# Fitting a minibinder to a phosphopantetheine-binding protein

The surface covered here belongs to a phosphopantetheine-binding protein from Streptomyces aureocirculatus. Its helices contribute Phe37, Ser43, Leu44, Thr47, Ile63, Arg64 and Phe67, and its loops add Asp35, Gly41, Ala69 and Asp70. The binder is an 81-residue helical miniprotein.

Target sequence: GAARAYVPPSTPQEQQLCDLVAQVLKVERVGMSDDFFDLGGDSLLATRLASRIGKTLGAGVPIRAVFEADDIAALARTVRNASSTRRPKLRRISRSAPTG

Starting binder: NEEKLKELKEELEMLEENFDGGFEDLMQYEREFDEVSKSPPSKESEAELKELRRKIAFFADLLKTLRKKIKETRKEIKALQ

Predicted complex (target, then binder):
Amino acid sequence: GAARAYVPPSTPQEQQLCDLVAQVLKVERVGMSDDFFDLGGDSLLATRLASRIGKTLGAGVPIRAVFEADDIAALARTVRNASSTRRPKLRRISRSAPTG
Amino acid sequence: NEEKLKELKEELEMLEENFDGGFEDLMQYEREFDEVSKSPPSKESEAELKELRRKIAFFADLLKTLRKKIKETRKEIKALQ
């Protein structure tokens, strides 16, 4: 597709995400309006990106979210939401109690 | 343009369903590839990995196509609203 104008990241988290995407795709620079798959992303690289987001940004982002993001800005919103949501510890689920 | 909007929303739903199914298939084949890769190499496991790699490539390409169409369809819907 046609190249989009470069839109720089606005926050440190957005900068970190753009840097990770650039590293995974082995490109010099990634902007917020770029599409991961237009830049040469594929399913393997999406898996790798999701793993690196988890390790580097502390955000548990499912691989599906990388596929569904129209651009890096959409992915950044997912990353922000995931990093602000504390992953609940496994609650003990009473096997004998009905919900009520 | 209520008729056009309805048609686009129906197309979007169909595309999203196809994407969901294809995504599940892709993830399953990638899991199978990972599991077979942990086994000691053999003529049979190498043949299986080759076949799984082919299936993964097929579904990855399909998902990229569907993703692009979904993105375009959502833009058309937004433009009519």
């Amino acid at each position: 597709g046609a190249a989009r104008a470069y839109v720089p990241p606005s926050t440190p988290q957005e900068q970190q995400l753009c840097d990770l995407v650039a590293q995974v795709l082995k490109v010099e620079r990634v902007g917020m309006s770029d599409d991961f798959f237009d830049l040469g992303g594929d399913s393997l690289l999406a898996t790798r990106l999701a793993s690196r987001i988890g390790k580097t940004l502390g955000a548990g982002v499912p691989i599906r979210a990388v596929f569904e993001a129209d651009d890096i800005a959409a992915l950044a919103r997912t990353v922000r939401n995931a990093s602000s949501t504390r992953r609940p510890k496994l609650r003990r689920i009473s096997r004998s109690a009905p919900t009520g | 343009n209520e008729e056009k909007l309805k048609e686009l929303k129906e197309e979007l739903e169909m595309l999203e369903e196809n994407f969901d199914g294809g995504f599940e298939d892709l993830m399953q084949y990638e899991r199978e590839f990972d599991e077979v890769s942990k086994s000691p190499p053999s003529k049979e496991s190498e043949a299986e990995l080759k076949e799984l790699r082919r299936k993964i490539a097929f579904f990855a390409d399909l998902l990229k196509t569907l993703r692009k169409k979904i993105k375009e369809t959502r833009k058309e819907i937004k433009a009519l609203q």

Nothing here is measured: the complexes are predicted, and each effect on binding is judged from the computed interface. Every step makes one swap in the parent sequence, meaning the best design so far, and is compared with it.

## The binder's two helices

The first step is Arg67Trp in binder helix 2. The starting design has no reliable docking position, so the arginine has no contacts to report. Computed binding goes down. The variant's placement is just as uncertain, which leaves no structural explanation, and Arg67 stays.

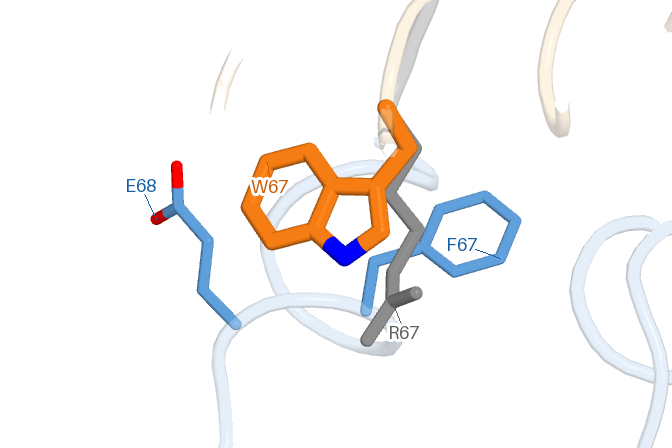
Arg67Trp near target Phe67 and Glu68, with the old binder overlaid on the new pose; in close-ups the old side chain is gray, the new one orange and target residues blue. Here and below, any dashes link polar atoms that lie close in one sampled model; the text goes by what most predictions agree on, which may be fewer bonds.

Next comes Phe19Ala in helix 1, where the old contacts are likewise unknown. This swap is expected to hurt. The complex remains unsettled, so the contacts cannot say why, and the parent sequence keeps Phe19.

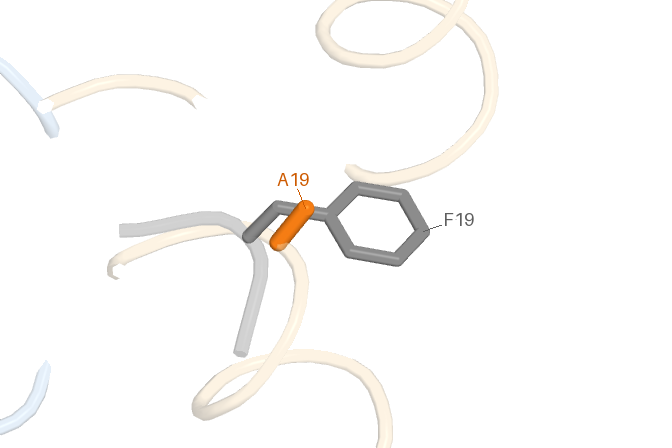
Phe19Ala, with the old binder overlaid on the new pose and no target residue near enough to draw.

Glu30His replaces an acidic helix 1 residue, again with no known partner. Predicted affinity increases, and the binder now docks credibly. His30 hydrogen-bonds to target Ser43 and rests against target Leu44. A largely neutral ring probably suits that leucine better than a carboxylate does. His30 is carried forward.

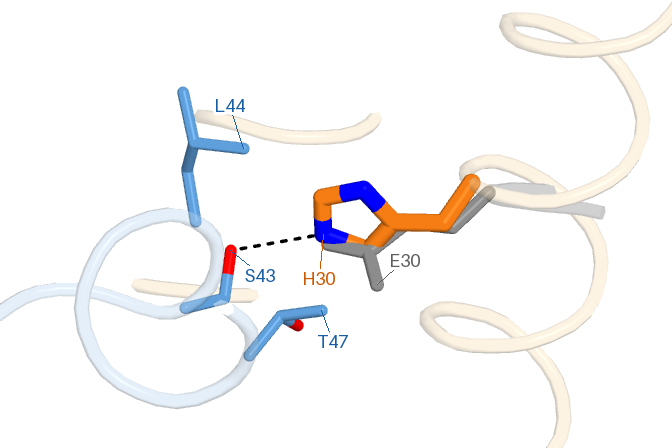
Glu30His with target Ser43, Leu44 and Thr47.

## Along the face of helix 1

Binder Met27 lies against target Ile63, and Met27Gln substitutes a polar side chain of similar length. Computed binding drops sharply. The model can no longer place the binder with confidence, plausibly because an amide is a poor partner for isoleucine. Met27 is retained.

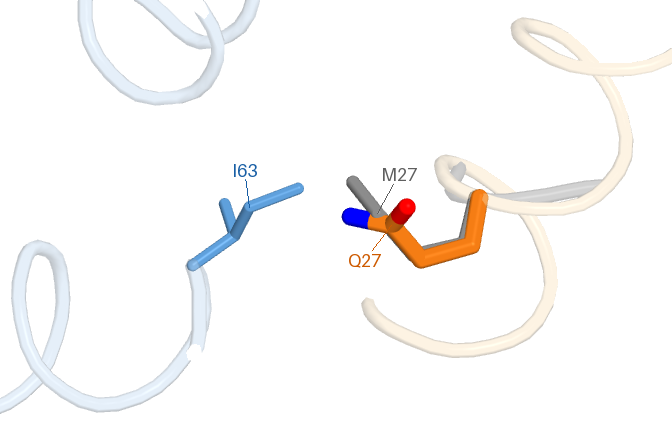
Met27Gln beside target Ile63, with the variant overlaid on the earlier design's pose.

Phe23Gln removes a binder ring that touches target Ile63, Arg64 and Phe67. Predicted affinity decreases. Gln23 finds no consistent partner and the binder docks differently, suggesting that the ring helps set its orientation. The swap is dropped.

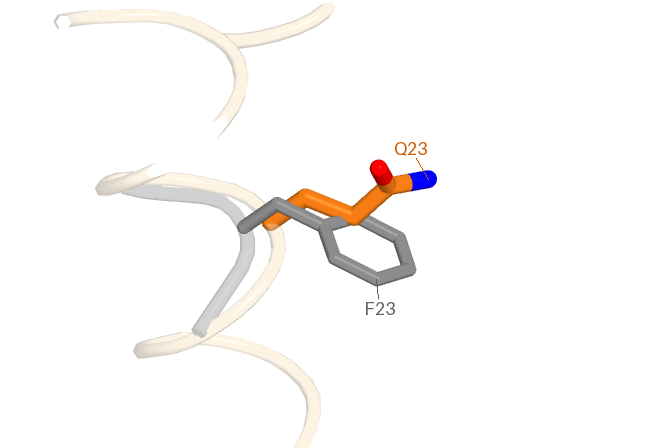
Phe23Gln, with the old binder overlaid on the new pose and no target residue within drawing range.

Leu26Phe enlarges a binder side chain that contacts target Ser43. Here computed binding goes up. Phe26 reaches target Leu44 as well as Ser43, and the surroundings rearrange. Binder Ile56 meets Leu44, the backbone of binder Ala60 hydrogen-bonds to Ser43, and binder Lys64 hydrogen-bonds to the backbone of target Gly41. Meanwhile, His30 gives up its hydrogen bond and its close fit with Leu44. The broader ring seems to seat both helices better, and Phe26 joins His30 in the parent sequence.

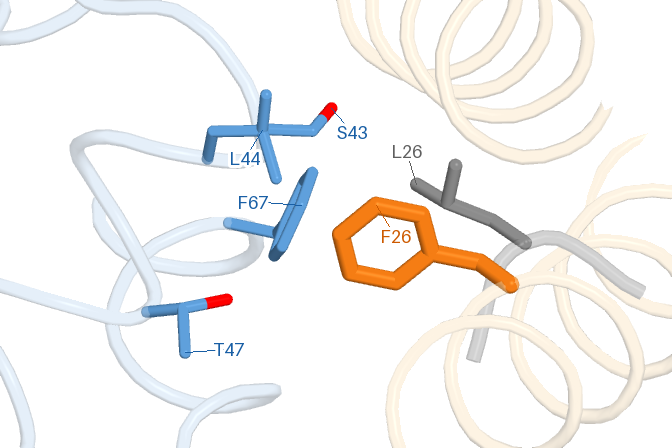
Leu26Phe among target Ser43, Leu44, Thr47 and Phe67.

## Opposite target Ser43 and Arg64

Ala60Tyr changes the helix 2 residue whose backbone bonds to target Ser43. The swap is expected to hurt badly. No dependable complex emerges. A backbone hydrogen bond requires a close approach, and tyrosine is probably too bulky to allow it, so Ala60 remains.

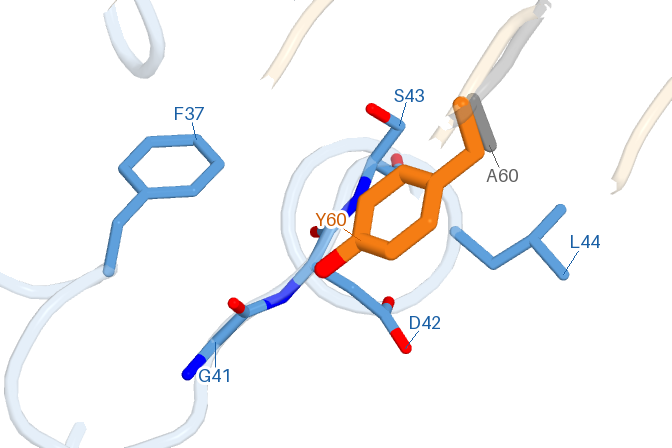
Ala60Tyr near target Phe37, Gly41, Asp42, Ser43 and Leu44, with the variant overlaid on the earlier design's pose.

Binder Asp20 forms a salt bridge with target Arg64, and Asp20Phe puts an aromatic ring in its place. Predicted affinity falls steeply. The docking becomes uncertain. Although rings can stack against arginine, this spot appears to favor a charge pair, and Asp20 is kept.

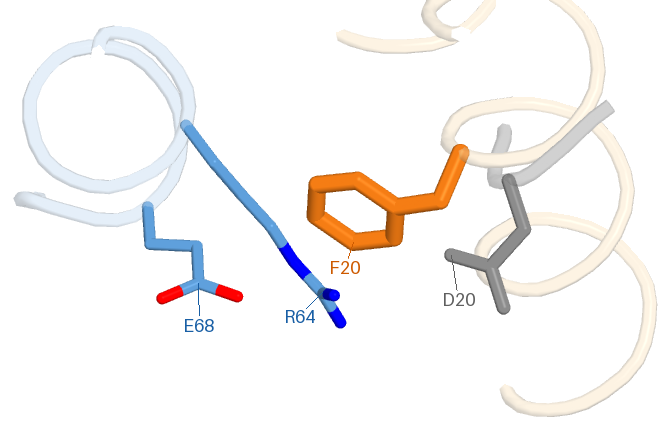
Asp20Phe with target Arg64 and Glu68.

Phe23Met revisits the binder ring lying across target Ile63, Arg64 and Phe67, this time with a flexible nonpolar replacement. Computed binding goes down. Met23 holds on to Phe67 alone, and binder Ile56 loses target Leu44. Taken with the glutamine result, this suggests that the ring's breadth matters along with its hydrophobicity. Phe23 stays.

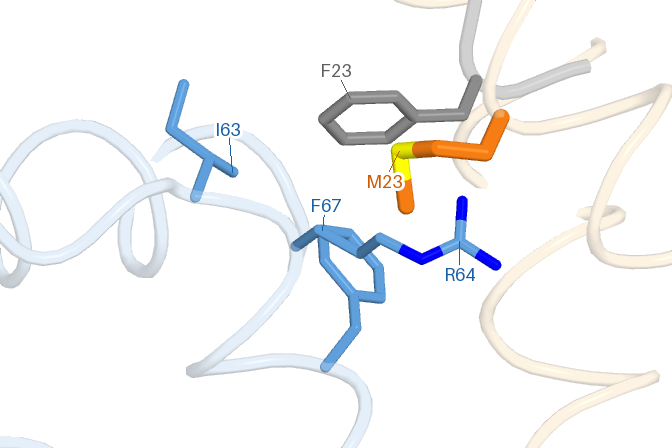
Phe23Met against target Ile63, Arg64 and Phe67.

Asp20Tyr exchanges the binder's salt-bridge partner for target Arg64 for a ring bearing a hydroxyl. The result is a large decrease in predicted affinity. Once again the binder has no trustworthy position, so a hydroxyl apparently cannot stand in for the carboxylate. Asp20 is retained, though both replacements add bulk as well as removing charge, and either change could be responsible.

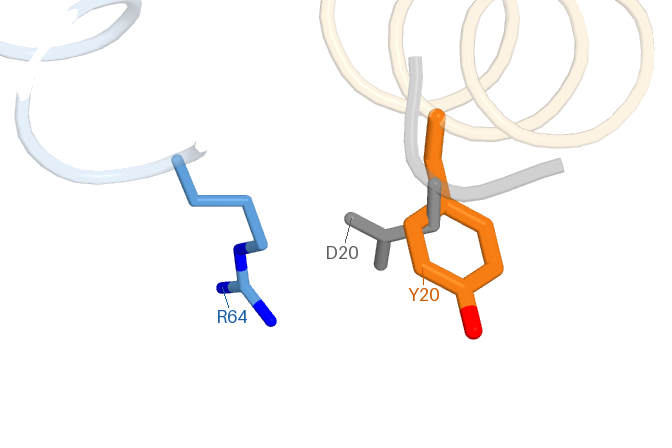
Asp20Tyr beside target Arg64.

## Around target Leu44

Ile56Ser shortens a helix 2 side chain that leans on target Leu44. Computed binding is essentially unchanged. Ser56 makes no lasting contact with the target, while binder Phe26 and His30 both pick up target Thr47. Either those contacts compensate or Ile56 contributes little. The parent sequence keeps the isoleucine.

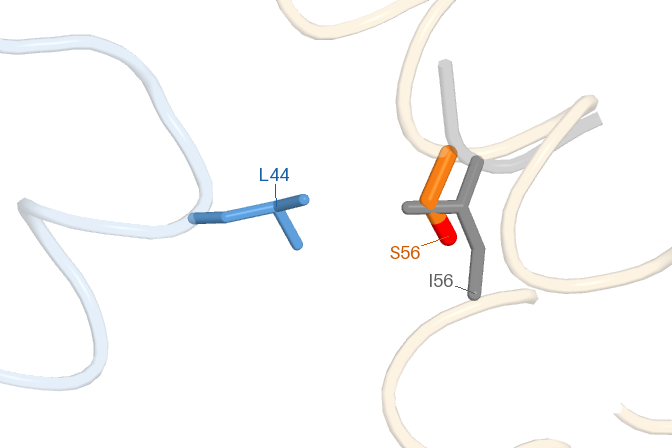
Ile56Ser near target Leu44.

His30Met replaces a binder residue that by now only grazes target Leu44 and Thr47. Predicted affinity increases greatly. Met30 settles against Leu44 and binder Phe26 extends to Thr47, while binder Ile56 comes away from Leu44. A flexible nonpolar chain likely fits the leucine better than either histidine or the original glutamate. The loss of the Ile56 contact also supports the idea that it is dispensable. Met30 is carried forward with Phe26.

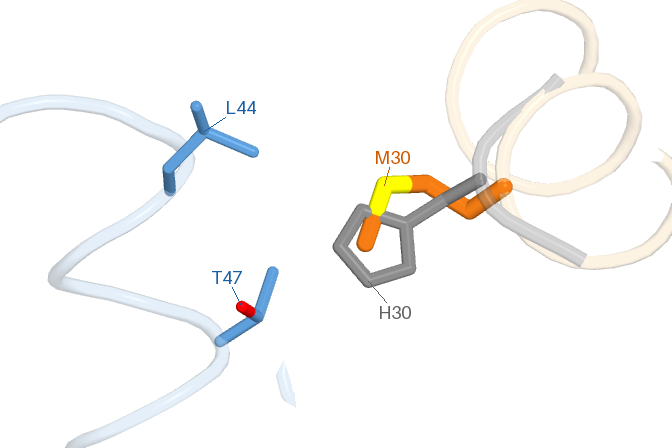
His30Met with target Leu44 and Thr47.

## The far end of helix 2 and the target's Ile63–Phe67 face

Lys75Arg alters a binder residue with no persistent target contact. Predicted affinity stays about level. Arg75 finds no regular partner either, which makes sense for a like-charged swap outside the interface. Lys75 is left in place.

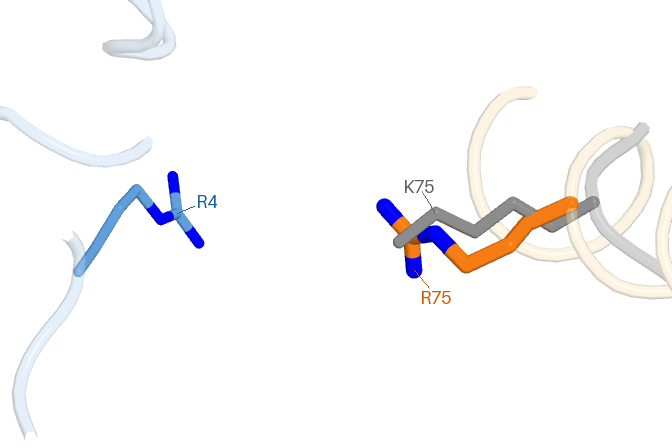
Lys75Arg with target Arg4.

In the docked parent sequence, Phe19 sits against target Arg64 and Phe67, and Phe19Leu makes it aliphatic. Computed binding goes down a long way. Leu19 still touches Phe67 but misses Arg64. A flat ring can probably span both in a way leucine cannot. The earlier alanine result agrees, although it comes without a reliable structure. Phe19 is kept.

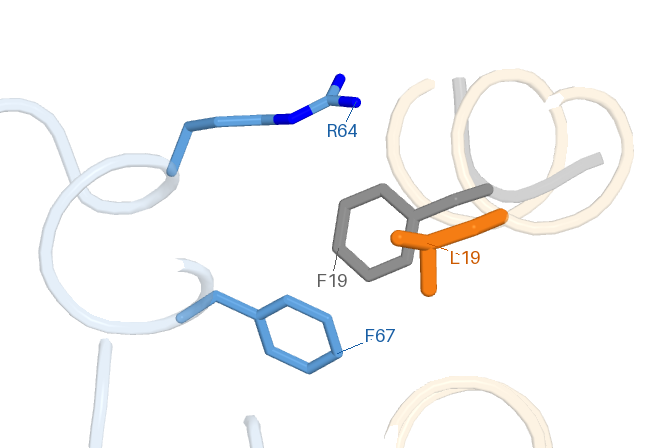
Phe19Leu with target Arg64 and Phe67.

Met27Tyr puts an aromatic ring where the binder's methionine meets target Ile63. This is expected to hurt. Tyr27 only brushes Ile63, and binder Met30 shifts from target Leu44 to Thr47. Considered alongside glutamine, tyrosine suggests that the position needs both nonpolar character and a slim, adaptable shape. Met27 remains.

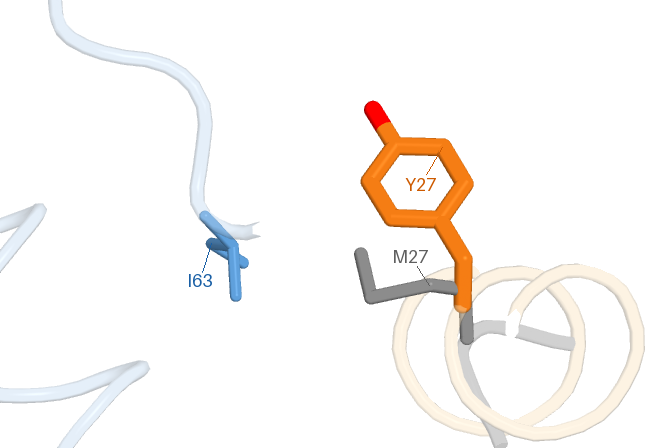
Met27Tyr beside target Ile63.

Lys71Tyr replaces a binder lysine that forms a salt bridge with target Asp35, lies along target Asp70 and hydrogen-bonds to that residue's backbone. Predicted affinity decreases sharply. The binder loses its well-defined position, probably because tyrosine offers these acidic loops no positive charge and is harder to accommodate. Lys71 stays.

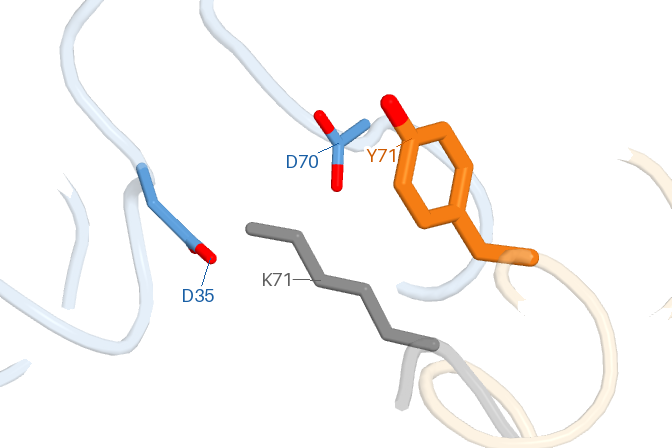
Lys71Tyr with target Asp35 and Asp70.

## The assembled interface

The best design overall comes from the His30Met step and differs from the start by Leu26Phe and Glu30Met. Its computed binding is far better than the starting design's, and its interface is predicted with confidence.

Final binder: NEEKLKELKEELEMLEENFDGGFEDFMQYMREFDEVSKSPPSKESEAELKELRRKIAFFADLLKTLRKKIKETRKEIKALQ

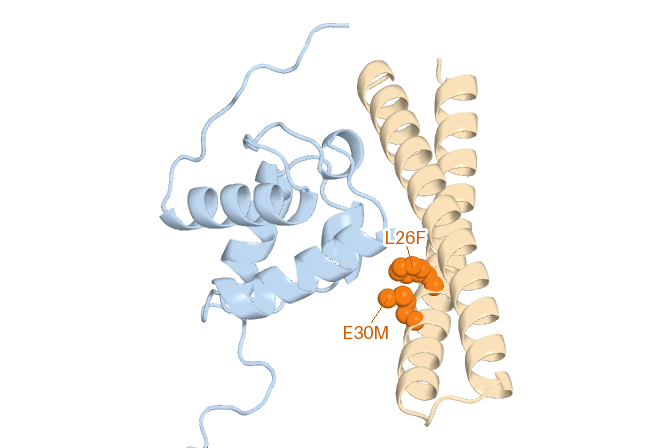
The whole final complex, with the target pale blue, the binder pale orange and the side chains that differ from the start shown as orange spheres.

## What this target wants

On binder helix 1, the predictions favor a mostly nonpolar face with a specific shape at each position. Phe19 and Phe23 lay rings over target Arg64 and Phe67, with Phe23 also reaching Ile63. Phe26 covers target Ser43, Leu44 and Thr47. Flexible methionines suit position 27, against target Ile63, and position 30, against target Leu44. Beside them, the acidic Asp20 pairs with target Arg64.

On helix 2, the predictions favor a small residue at position 60, whose backbone bonds to target Ser43, and basic residues facing the target's loops. Binder Lys71 and Arg67 both form salt bridges with target Asp35. Arg67 also contacts target Phe37 and Phe67 and hydrogen-bonds to the backbones of target Phe67 and Ala69. Binder Lys64 meets target Phe37 and the Gly41 backbone, and binder Leu63 touches target Phe67, though neither position is tested by a swap. Positions 56 and 75 tolerate the replacements tried.

The predictions argue against giving up the rings at binder positions 19 and 23, placing polar side chains at 27 or 30, and introducing bulky aromatics at 20, 27, 60, 67 or 71.